# Binding the Strand Edge of an ACT Domain-Containing Protein

An exposed β-strand edge offers backbone hydrogen bonds, but water already satisfies those groups. A binder must replace that water while fitting its side chains to the surrounding mix of nonpolar, polar and charged surface. The target that poses this problem here is an ACT domain-containing protein, and the binder is a 73-residue miniprotein.

Target sequence: MSLERIVIMARDEVGVLSHITSILAQANINLQSINTQVNGEHGTIVISTDDTDGALVALADAGYSAVTDDAMLIRLKDEPGALAKIAQRFSDAGINIRSVHIMDRKDGFATITLSTSEEDRPRAEALVESEERM

Starting binder: SIEYPRVVRISRQFREAAESVLRALREAGYPFRFRKIDRPGSSPMARYFEIRLSSKEIFAFVLEKIFEWFQAN

Predicted complex (target, then binder):
Amino acid sequence: MSLERIVIMARDEVGVLSHITSILAQANINLQSINTQVNGEHGTIVISTDDTDGALVALADAGYSAVTDDAMLIRLKDEPGALAKIAQRFSDAGINIRSVHIMDRKDGFATITLSTSEEDRPRAEALVESEERM
Amino acid sequence: SIEYPRVVRISRQFREAAESVLRALREAGYPFRFRKIDRPGSSPMARYFEIRLSSKEIFAFVLEKIFEWFQAN
């Protein structure tokens, strides 16, 4: 049984919760919990399931931007040194990277996810936000 | 016993990159664990190679090898 949480970024729209539950049901994934938290115009939907990787696949196929609670989605210009630069910034800040998933190279960008400890996540999120301006 | 707390995942479309990394790990004599994840779907999260690593230094080595592969390819 997995306790890992999935964070889904969604606009505050009617039917989003129903759509997400339908996606998971069609993929035969047990939804164990679902919550929403509204922060202005945007909402986050936090779920837990018995199949985190399968849920992420199904949600991405349906067009949702979803990450695990301990992971950050990063899009980098596909140029020499981009990944090393991110890794160096994290190392310089003393943030231990626990995992990297190299997902795709499209349209001049590489898409990756990074995860850190929960203690490091606020600083990691700040670094990711700074890097996205590049 | 060796624990493997650090993970690198490489989408299936980059099979040659994963093979290059595995070769580099074996040539360096570094311990690792490897498995292939294969789920239905078109998302890059559906099919990938997973490499689990035991230390920060080996993890950095692997990232450098992936980076070198992407520069060359």

All structures and changes in binding described here come from computation, and none has been measured.

In the starting model, the binder's first strand pairs with target residues Arg98 to Ile102, with its second helix and a long loop also touching the target. Each trial mutates the reference, meaning the best design so far, initially the starting binder. Mutated residues always belong to the binder, and their contact partners to the target.

## Trial 1

The mutations are Arg6 to His, Arg9 to Pro, Phe59 to Val and Ile66 to Tyr. Arg6 hydrogen-bonds to target Asn96, while Arg9 pairs through its backbone with Val100 and Ile102 and rests against His101. Phe59 covers target Ile97, Ser99 and Val100, and Ile66 touches Ile102.

Predicted binding is weaker, and the binder cannot be placed reliably. Proline lacks the amide hydrogen used in strand pairing, making it a plausible culprit.

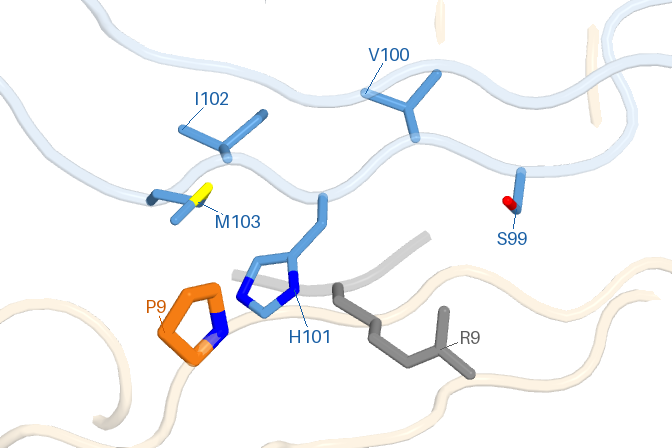
Arg9 to Pro, overlaid on the reference pose beside target Ser99 to Met103, with the old side chain gray, the new one orange and target residues blue. Only one of the repeated predictions is pictured each time, with dashes for its possible hydrogen bonds; some don't hold up in repeat predictions, and the text doesn't count them.

## Trial 2

This trial combines Arg6 to Gln, Arg9 to Tyr, Ile10 to Glu and Arg39 to Tyr. Arg6 and Arg9 lie along the paired strand, Ile10 grazes target Ile102, and Arg39 forms a salt bridge with target Asp53.

The result is weaker predicted binding, with no dependable model of the complex. Placing a carboxylate near nonpolar Ile102 may contribute.

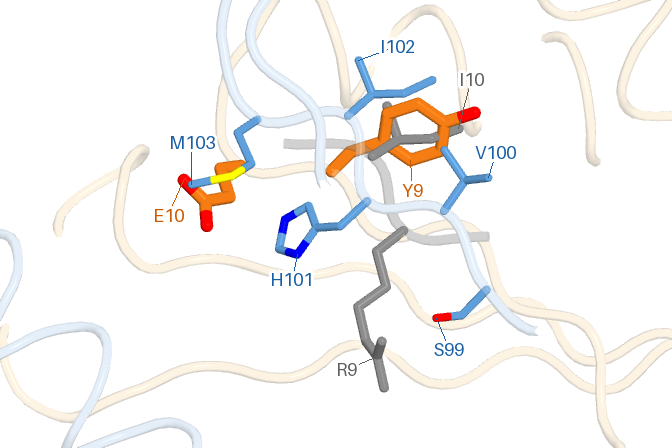
Arg9 to Tyr and Ile10 to Glu, overlaid on the reference pose beside target Ser99 to Met103.

## Trial 3

Arg6 to Met and Arg9 to Ile alter the paired strand, alongside Tyr48 to Met and Gln71 to Arg. Tyr48, like Arg9, lies against target His101, and Gln71 touches Pro80.

Binding is predicted to be weaker, and the binder's position is uncertain. Replacing both neighbors of the histidine may remove useful packing around its ring.

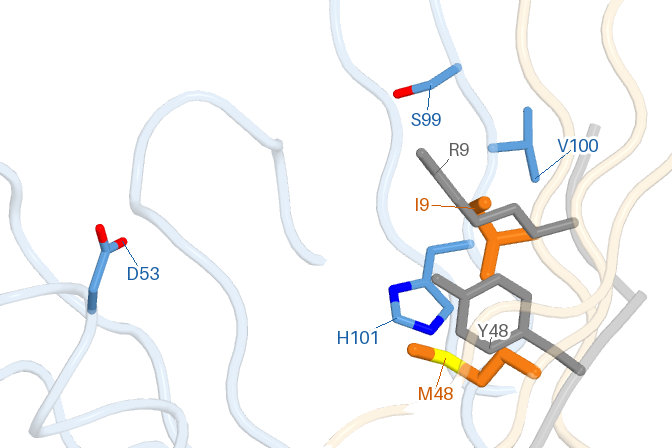
Arg9 to Ile and Tyr48 to Met, near target Asp53 and His101.

## Trial 4

Next come Arg9 to Lys in the paired strand, Met45 to Ile, Ile66 to Met and Phe70 to Lys. Met45 touches target Leu56 and Met103. Ile66 and Phe70 share target Ile102, and Phe70 also meets Arg105.

Predicted binding weakens, and no trustworthy pose emerges. Position 9 keeps its charge, so charge there seems insufficient to hold this variant in place.

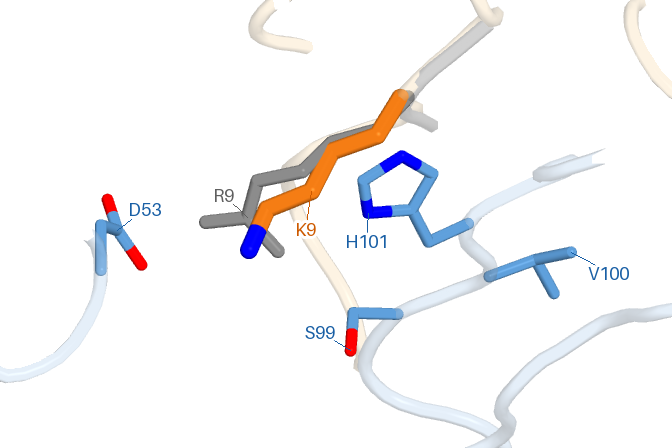
Arg9 to Lys, overlaid on the reference pose near target Asp53 and His101.

## Trial 5

The strand mutation Arg9 to Glu accompanies Phe67 to Pro, Phe70 to Tyr and Asn73 to Thr. Phe67 rests on target Pro80 and Gly81, Phe70 meets Ile102 and Arg105, and Asn73 brushes Arg105.

This variant has weaker predicted binding and an unresolved placement. Charge reversal in the strand and proline within a helix are both possible causes.

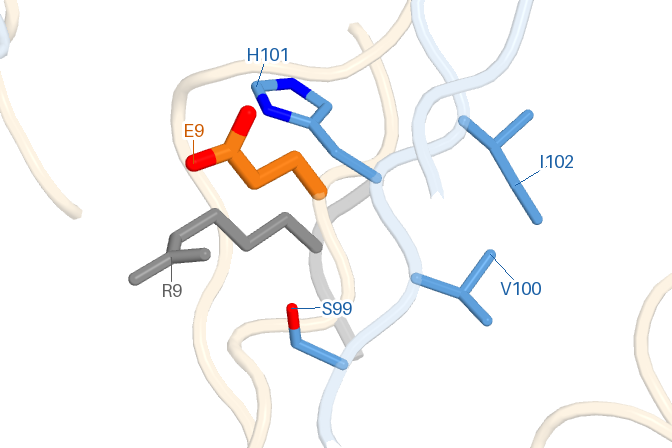
Arg9 to Glu, overlaid on the reference pose beside target Ser99 to Ile102.

## Trial 6

The mutations are Val7 to Leu, Arg9 to Glu, Ile10 to Leu and Ala46 to Met. Val7 pairs with target Arg98 and Val100, Arg9 continues the pairing, and Ile10 skims Ile102. Ala46 has no consistent partner.

Predicted binding is again weaker, without a reliable pose. Every variant so far replaces Arg9, which suggests that its side chain matters, although none changes it alone. The starting binder remains the reference.

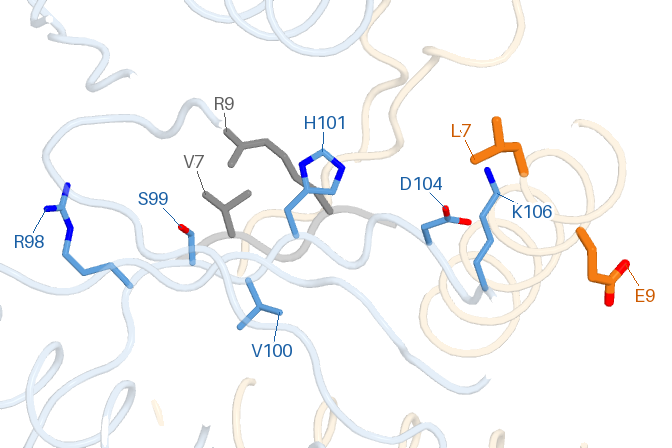
Val7 to Leu and Arg9 to Glu, overlaid on the reference pose beside target Arg98 to His101.

## Trial 7

The long loop receives Arg39 to Gly and Ser42 to Pro. Arg39 pairs its charge with target Asp53, and Ser42 lightly touches Asp61.

Predicted binding is essentially unchanged, so the reference stays. The pose shifts, the salt bridge disappears, and binder Met45 leaves target Leu56, while Pro42 meets target Arg11. Either the bridge contributes little, as is common for exposed ion pairs, or the new contact compensates.

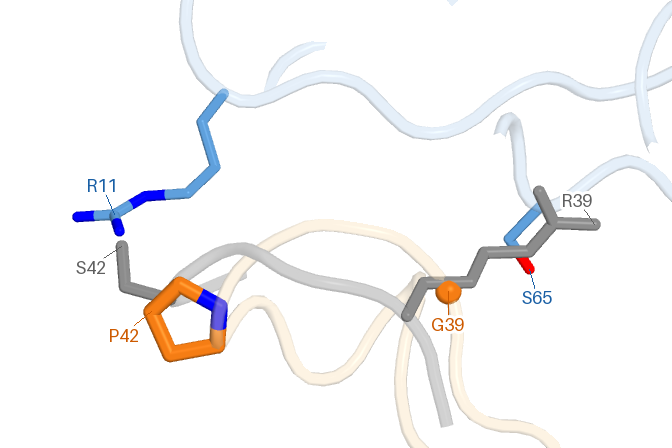
Arg39 to Gly and Ser42 to Pro near target Arg11 and Ser65, with the reference overlaid on the new pose.

## Trial 8

The second helix receives Phe59 to Val and Phe67 to Trp. Phe59 covers target Ile97, Ser99 and Val100, and Phe67 touches Pro80 and Gly81.

Predicted binding holds about level, and neither mutation is kept. In a shifted pose, Trp67 spreads over target residues including Leu76, Leu83 and Ala110 and hydrogen-bonds to the Glu79 backbone. Val59 makes no lasting contact, and binder Met45 and Tyr48 lose packing. Gains and losses may cancel.

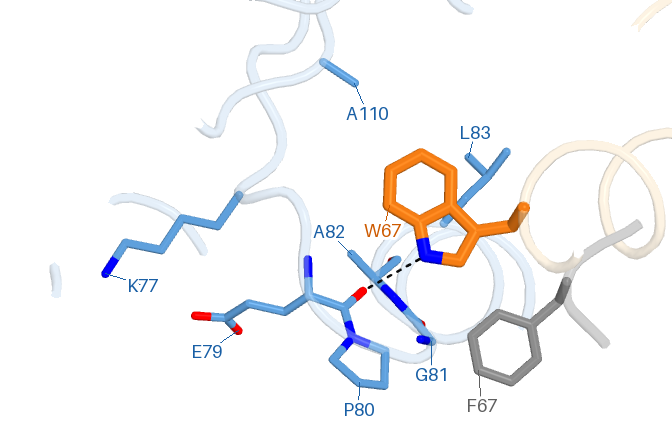
Phe67 to Trp, near target Glu79 to Leu83 and Ala110.

## Trial 9

Met45 to Tyr is paired with Lys56 to Pro. Met45 sits against target Leu56 and Met103, whereas binder Lys56 only grazes target Asn96.

Predicted binding is stronger, and this design becomes the reference. Tyr45 keeps both partners, adds target Ala60 and hydrogen-bonds to the Ala66 backbone. Pro56 has no steady partner. Tyrosine seems suited to a nonpolar patch bordered by an available backbone group, though the proline could help by shaping the binder's helix.

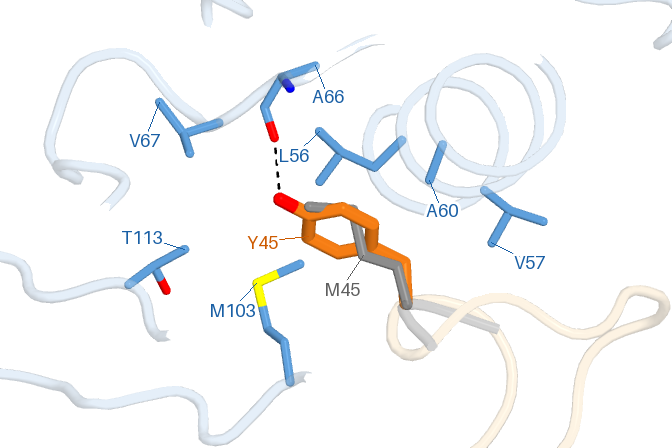
Met45 to Tyr, among target Leu56, Ala60, Ala66 and Met103.

## Trial 10

The mutations are Val7 to Ile, Val8 to Phe, Phe67 to Asp and Phe70 to Trp. In the current reference, Val7 pairs with target Arg98 and Val100, Val8 brushes Val100, Phe67 touches Leu83, and Phe70 meets Ile102 and Arg105.

Together they give stronger predicted binding, and all four are carried forward. Ile7 adds packing against target Ser99, and binder Phe8 and Ile10 close around target Ile102, which binder Phe14 releases. Trp70 adds contact with target Ala110 and a hydrogen bond to Asp78.

Asp67 hydrogen-bonds to the backbone of target Leu83 and Ala84. These begin a helix, where unpaired amide groups and the helix dipole favor a carboxylate. Such capping may contribute, but its share cannot be separated from the added packing.

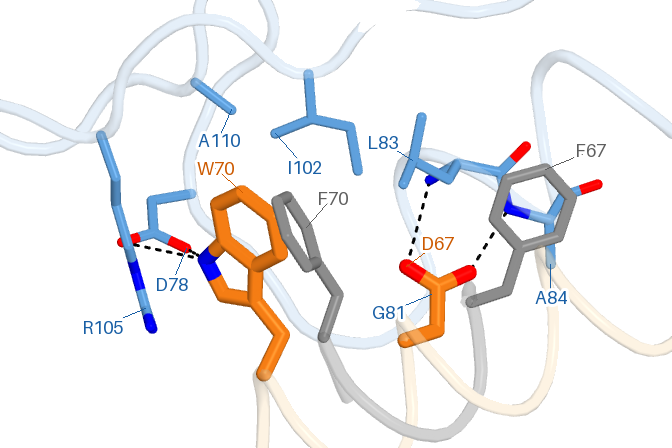
Phe70 to Trp and Phe67 to Asp, near target Asp78, Leu83, Ala84, Ile102 and Arg105.

## Trial 11

This trial makes Ser11 to Asn and Gln13 to Lys. Ser11 pairs with target Ile102 and touches Met103, and Gln13 hydrogen-bonds to Asp104.

Predicted binding comes out weaker, so the pair is not kept. Asn11 preserves the old contacts and Lys13 forms a salt bridge with Asp104, but the pose shifts and binder Trp70 loses target Ala110. The local contacts do not explain the decline.

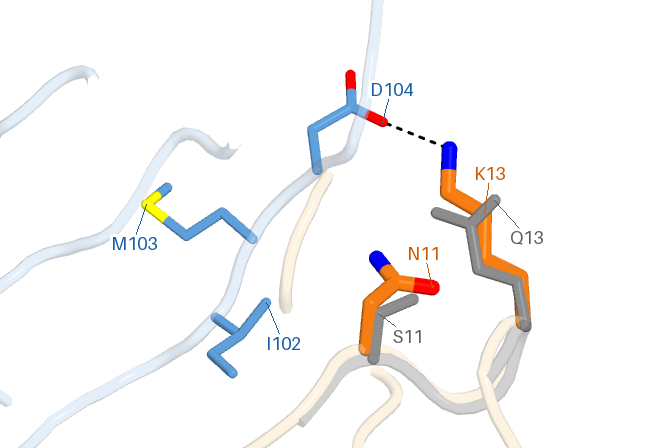
Ser11 to Asn and Gln13 to Lys beside target Ile102 to Asp104, with the reference overlaid on the new pose.

## Trial 12

Arg6 to Leu, Ser43 to His, Pro44 to Asn and Asp67 to Pro are made together. Arg6 now bonds to the backbone of target Ile97, the Ser43 backbone bonds to Asp61, and Pro44 touches Met103. Asp67 caps the target helix.

Predicted binding is much weaker, and the reference stands. Leu6 meets target Arg98, but both loop residues disengage and Pro67 merely skims Gly81 and Ala84. Proline cannot supply the capping bonds and may distort its own helix, which probably accounts for part of the loss.

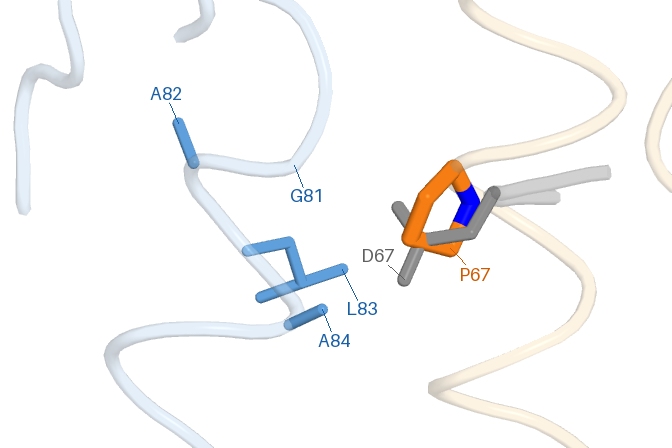
Asp67 to Pro, beside target Gly81 to Ala84.

## Trial 13

The mutations are Ile10 to Arg, Tyr48 to Phe, Phe59 to Tyr and Ile66 to Phe. Both isoleucines touch target Ile102, Tyr48 meets His101, and Phe59 covers Ile97, Ser99 and Val100.

Far weaker predicted binding follows, with no reliable placement, and the variant is dropped. Added charge and bulk around nonpolar Ile102 offer a possible explanation.

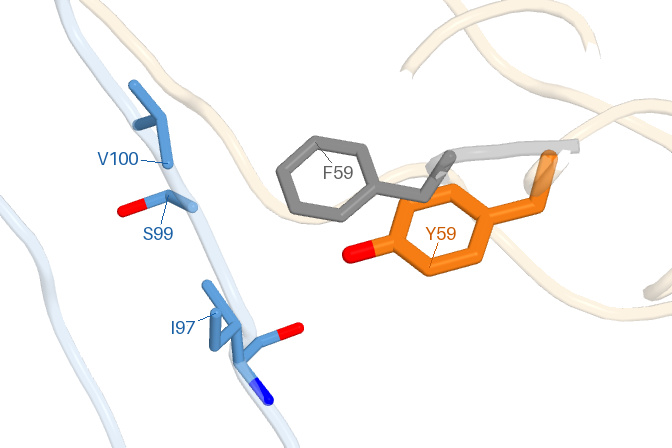
Phe59 to Tyr, overlaid on the reference pose near target Ile97, Ser99 and Val100.

## Trial 14

This variant carries Arg6 to Tyr, Ile7 to Thr, Ile66 to Val and Trp70 to Phe. Arg6 bonds to target Ile97, Ile7 pairs with the target strand, and Ile66 touches Ile102. Trp70 contacts Asp78, Ile102, Arg105 and Ala110.

Little changes in predicted binding, and the reference is retained. Tyr6 lies against target Ile97 and Arg98, Thr7 preserves the pairing, and Val66 meets Leu83. Phe70 keeps only Ile102 and Arg105, so tryptophan's extra contacts appear dispensable or replaceable by gains elsewhere.

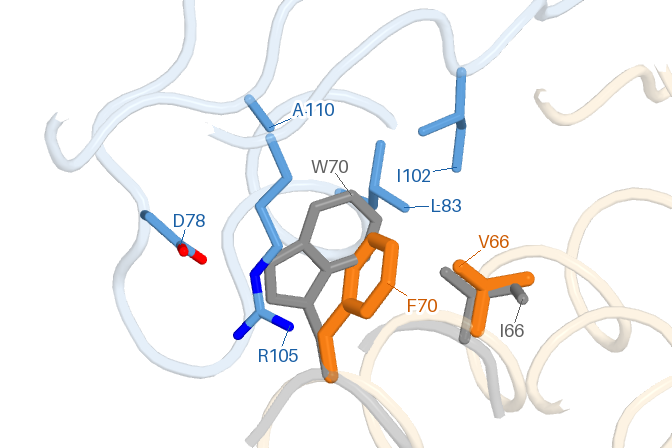
Trp70 to Phe and Ile66 to Val, near target Asp78, Leu83, Ile102 and Arg105.

## Trial 15

The mutations are Ser43 to His, Tyr45 to Asn, Tyr48 to Phe and Asp67 to Glu. Ser43 bonds to target Asp61, Tyr45 spans Leu56, Val57, Met103 and Ala66, Tyr48 touches His101, and Asp67 caps Leu83 and Ala84.

Binding is predicted to be weaker, leaving the reference in place. As the pose shifts, His43 disengages and Asn45 retains only Met103, although Phe48 adds target Asp53. Glu67 bonds to the backbone of Gly81 and Leu83. Since some capping survives, losing the tyrosine ring may be the greater cost.

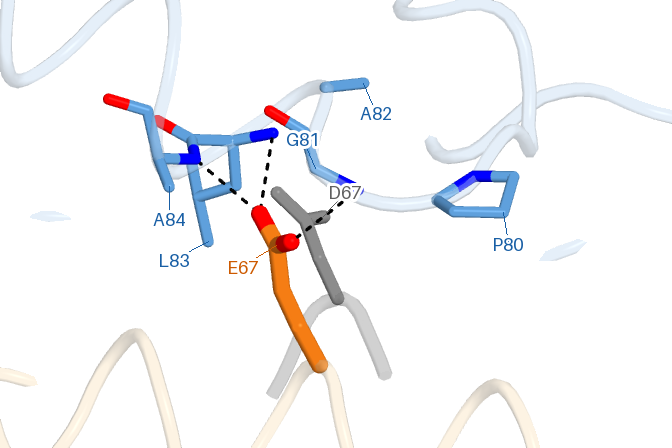
Asp67 to Glu, beside target Pro80 to Ala84.

## Trial 16

Ser11 to Asn and Gln13 to Lys are combined with Glu16 to Pro and Phe59 to Leu. Ser11 contacts target Ile102 and Met103, Gln13 bonds to Asp104, and Phe59 covers Ile97, Ser99 and Val100. Glu16 has no regular partner.

Predicted binding is stronger, making this the new reference. Asn11 adds a hydrogen bond to the target Met103 backbone, Lys13 forms a salt bridge with Asp104, and Leu59 touches only Ile97. Binder Arg39 regains its bridge to target Asp53.

The first two mutations alone were unfavorable in Trial 11, so the difference lies with Pro16, Leu59 or both. Pro16 makes no steady contact but might stiffen the binder, while the smaller leucine might let it settle better.

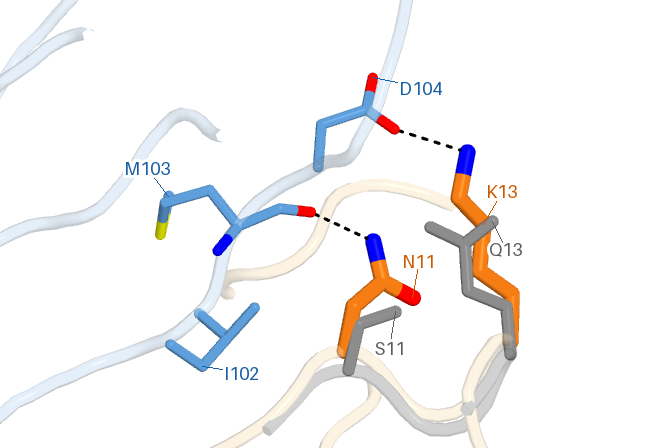
Ser11 to Asn and Gln13 to Lys, beside target Ile102 to Asp104.

## Trial 17

The mutations are Arg9 to Ile, Gly41 to His, Tyr45 to Ile and Gln71 to Trp. Arg9 pairs with the target strand, Gly41 brushes Asp61, Tyr45 fills the patch around Leu56 and Met103, and Gln71 touches Pro80.

Predicted binding becomes much weaker, and nothing is kept. Trp71 adds target Glu79, but in the shifted pose Ile9 loses the backbone pairing, and His41 and Ile45 find no stable partners. Isoleucine ordinarily suits strands, so the damage may reflect losing the particular contacts of Arg9 and Tyr45.

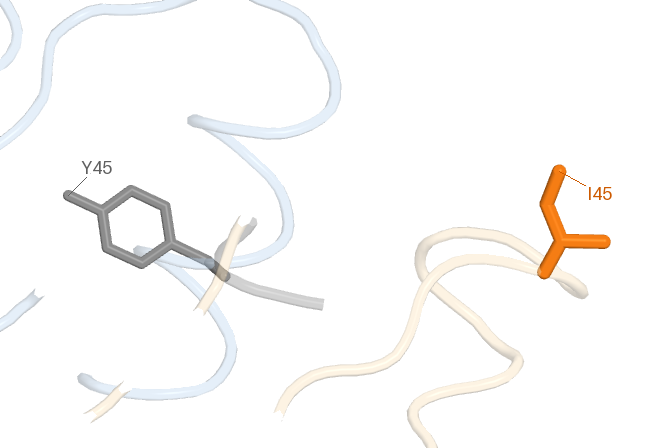
Tyr45 to Ile, with the reference overlaid on the new pose and no target residue near enough to draw.

## Trial 18

Ile10 to Val joins Tyr45 to Ile, Asp67 to Gly and Gln71 to Ile. Ile10 touches target Ile102, Tyr45 occupies the Leu56 patch, Asp67 caps the target helix, and Gln71 meets Pro80.

The outcome is far weaker predicted binding. Val10 and Ile71 keep their partners, but Ile45 reaches only target Ala66 and Met103, without a hydrogen bond. Gly67 disengages, and binder Arg39 loses its salt bridge. Removing both the tyrosine and the cap is the likely cause.

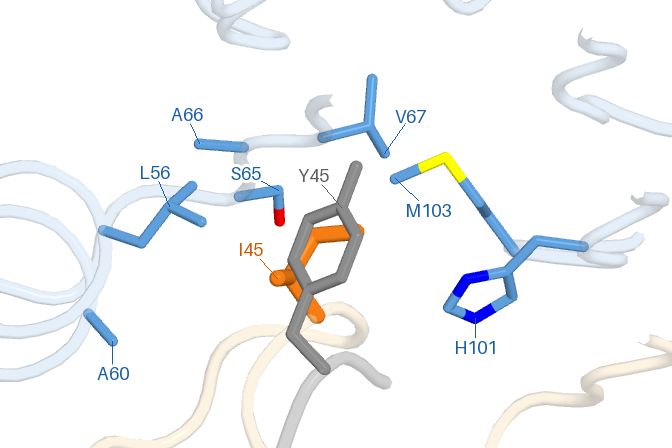
Tyr45 to Ile, among target Leu56, Ala60, Ala66 and Met103.

## What the target asks of a binder

The best design is that of Trial 16, which also carries the mutations of Trials 9 and 10. Its predicted binding is far stronger than the starting binder's, and its interface is modelled with confidence.

Final binder: SIEYPRIFRINRKFRPAAESVLRALREAGYPFRFRKIDRPGSSPYARYFEIRLSSPEILAFVLEKIDEWWQAN

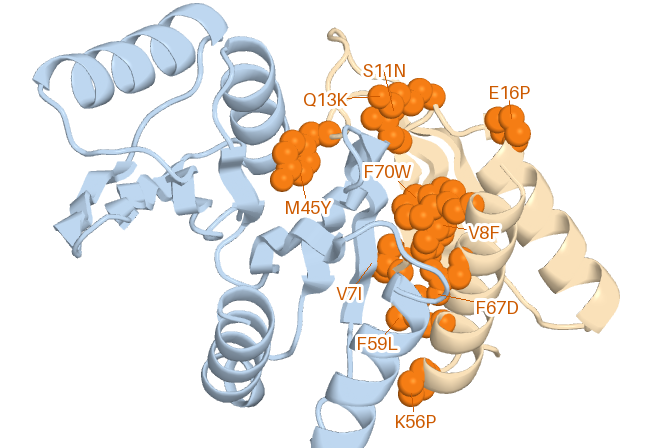
The final complex, with the target pale blue, the binder pale orange and side chains that differ from the start as orange spheres.

The predictions favor a binder strand whose positions 7, 9 and 11 pair with target Arg98, Val100 and Ile102. They favor keeping Arg9 against target His101, with nonpolar side chains at binder positions 8 and 10 around target Ile102.

Beyond the strand, they favor tyrosine at binder position 45, where it covers target Leu56, Ala60 and Met103 and bonds to the Ala66 backbone. Position 67 is best served by aspartate, capping the target helix at Leu83 and Ala84, and position 70 by tryptophan or phenylalanine against target Ile102 and Arg105. Binder Asn11 and Lys13 are favored only in the variant that also has Pro16 and Leu59.

The predictions disfavor designs that replace binder Arg9, shrink Tyr45, put a charge at position 10, or put proline or glycine at position 67. Because the mutations come in groups, each of these preferences remains an inference from recurring patterns.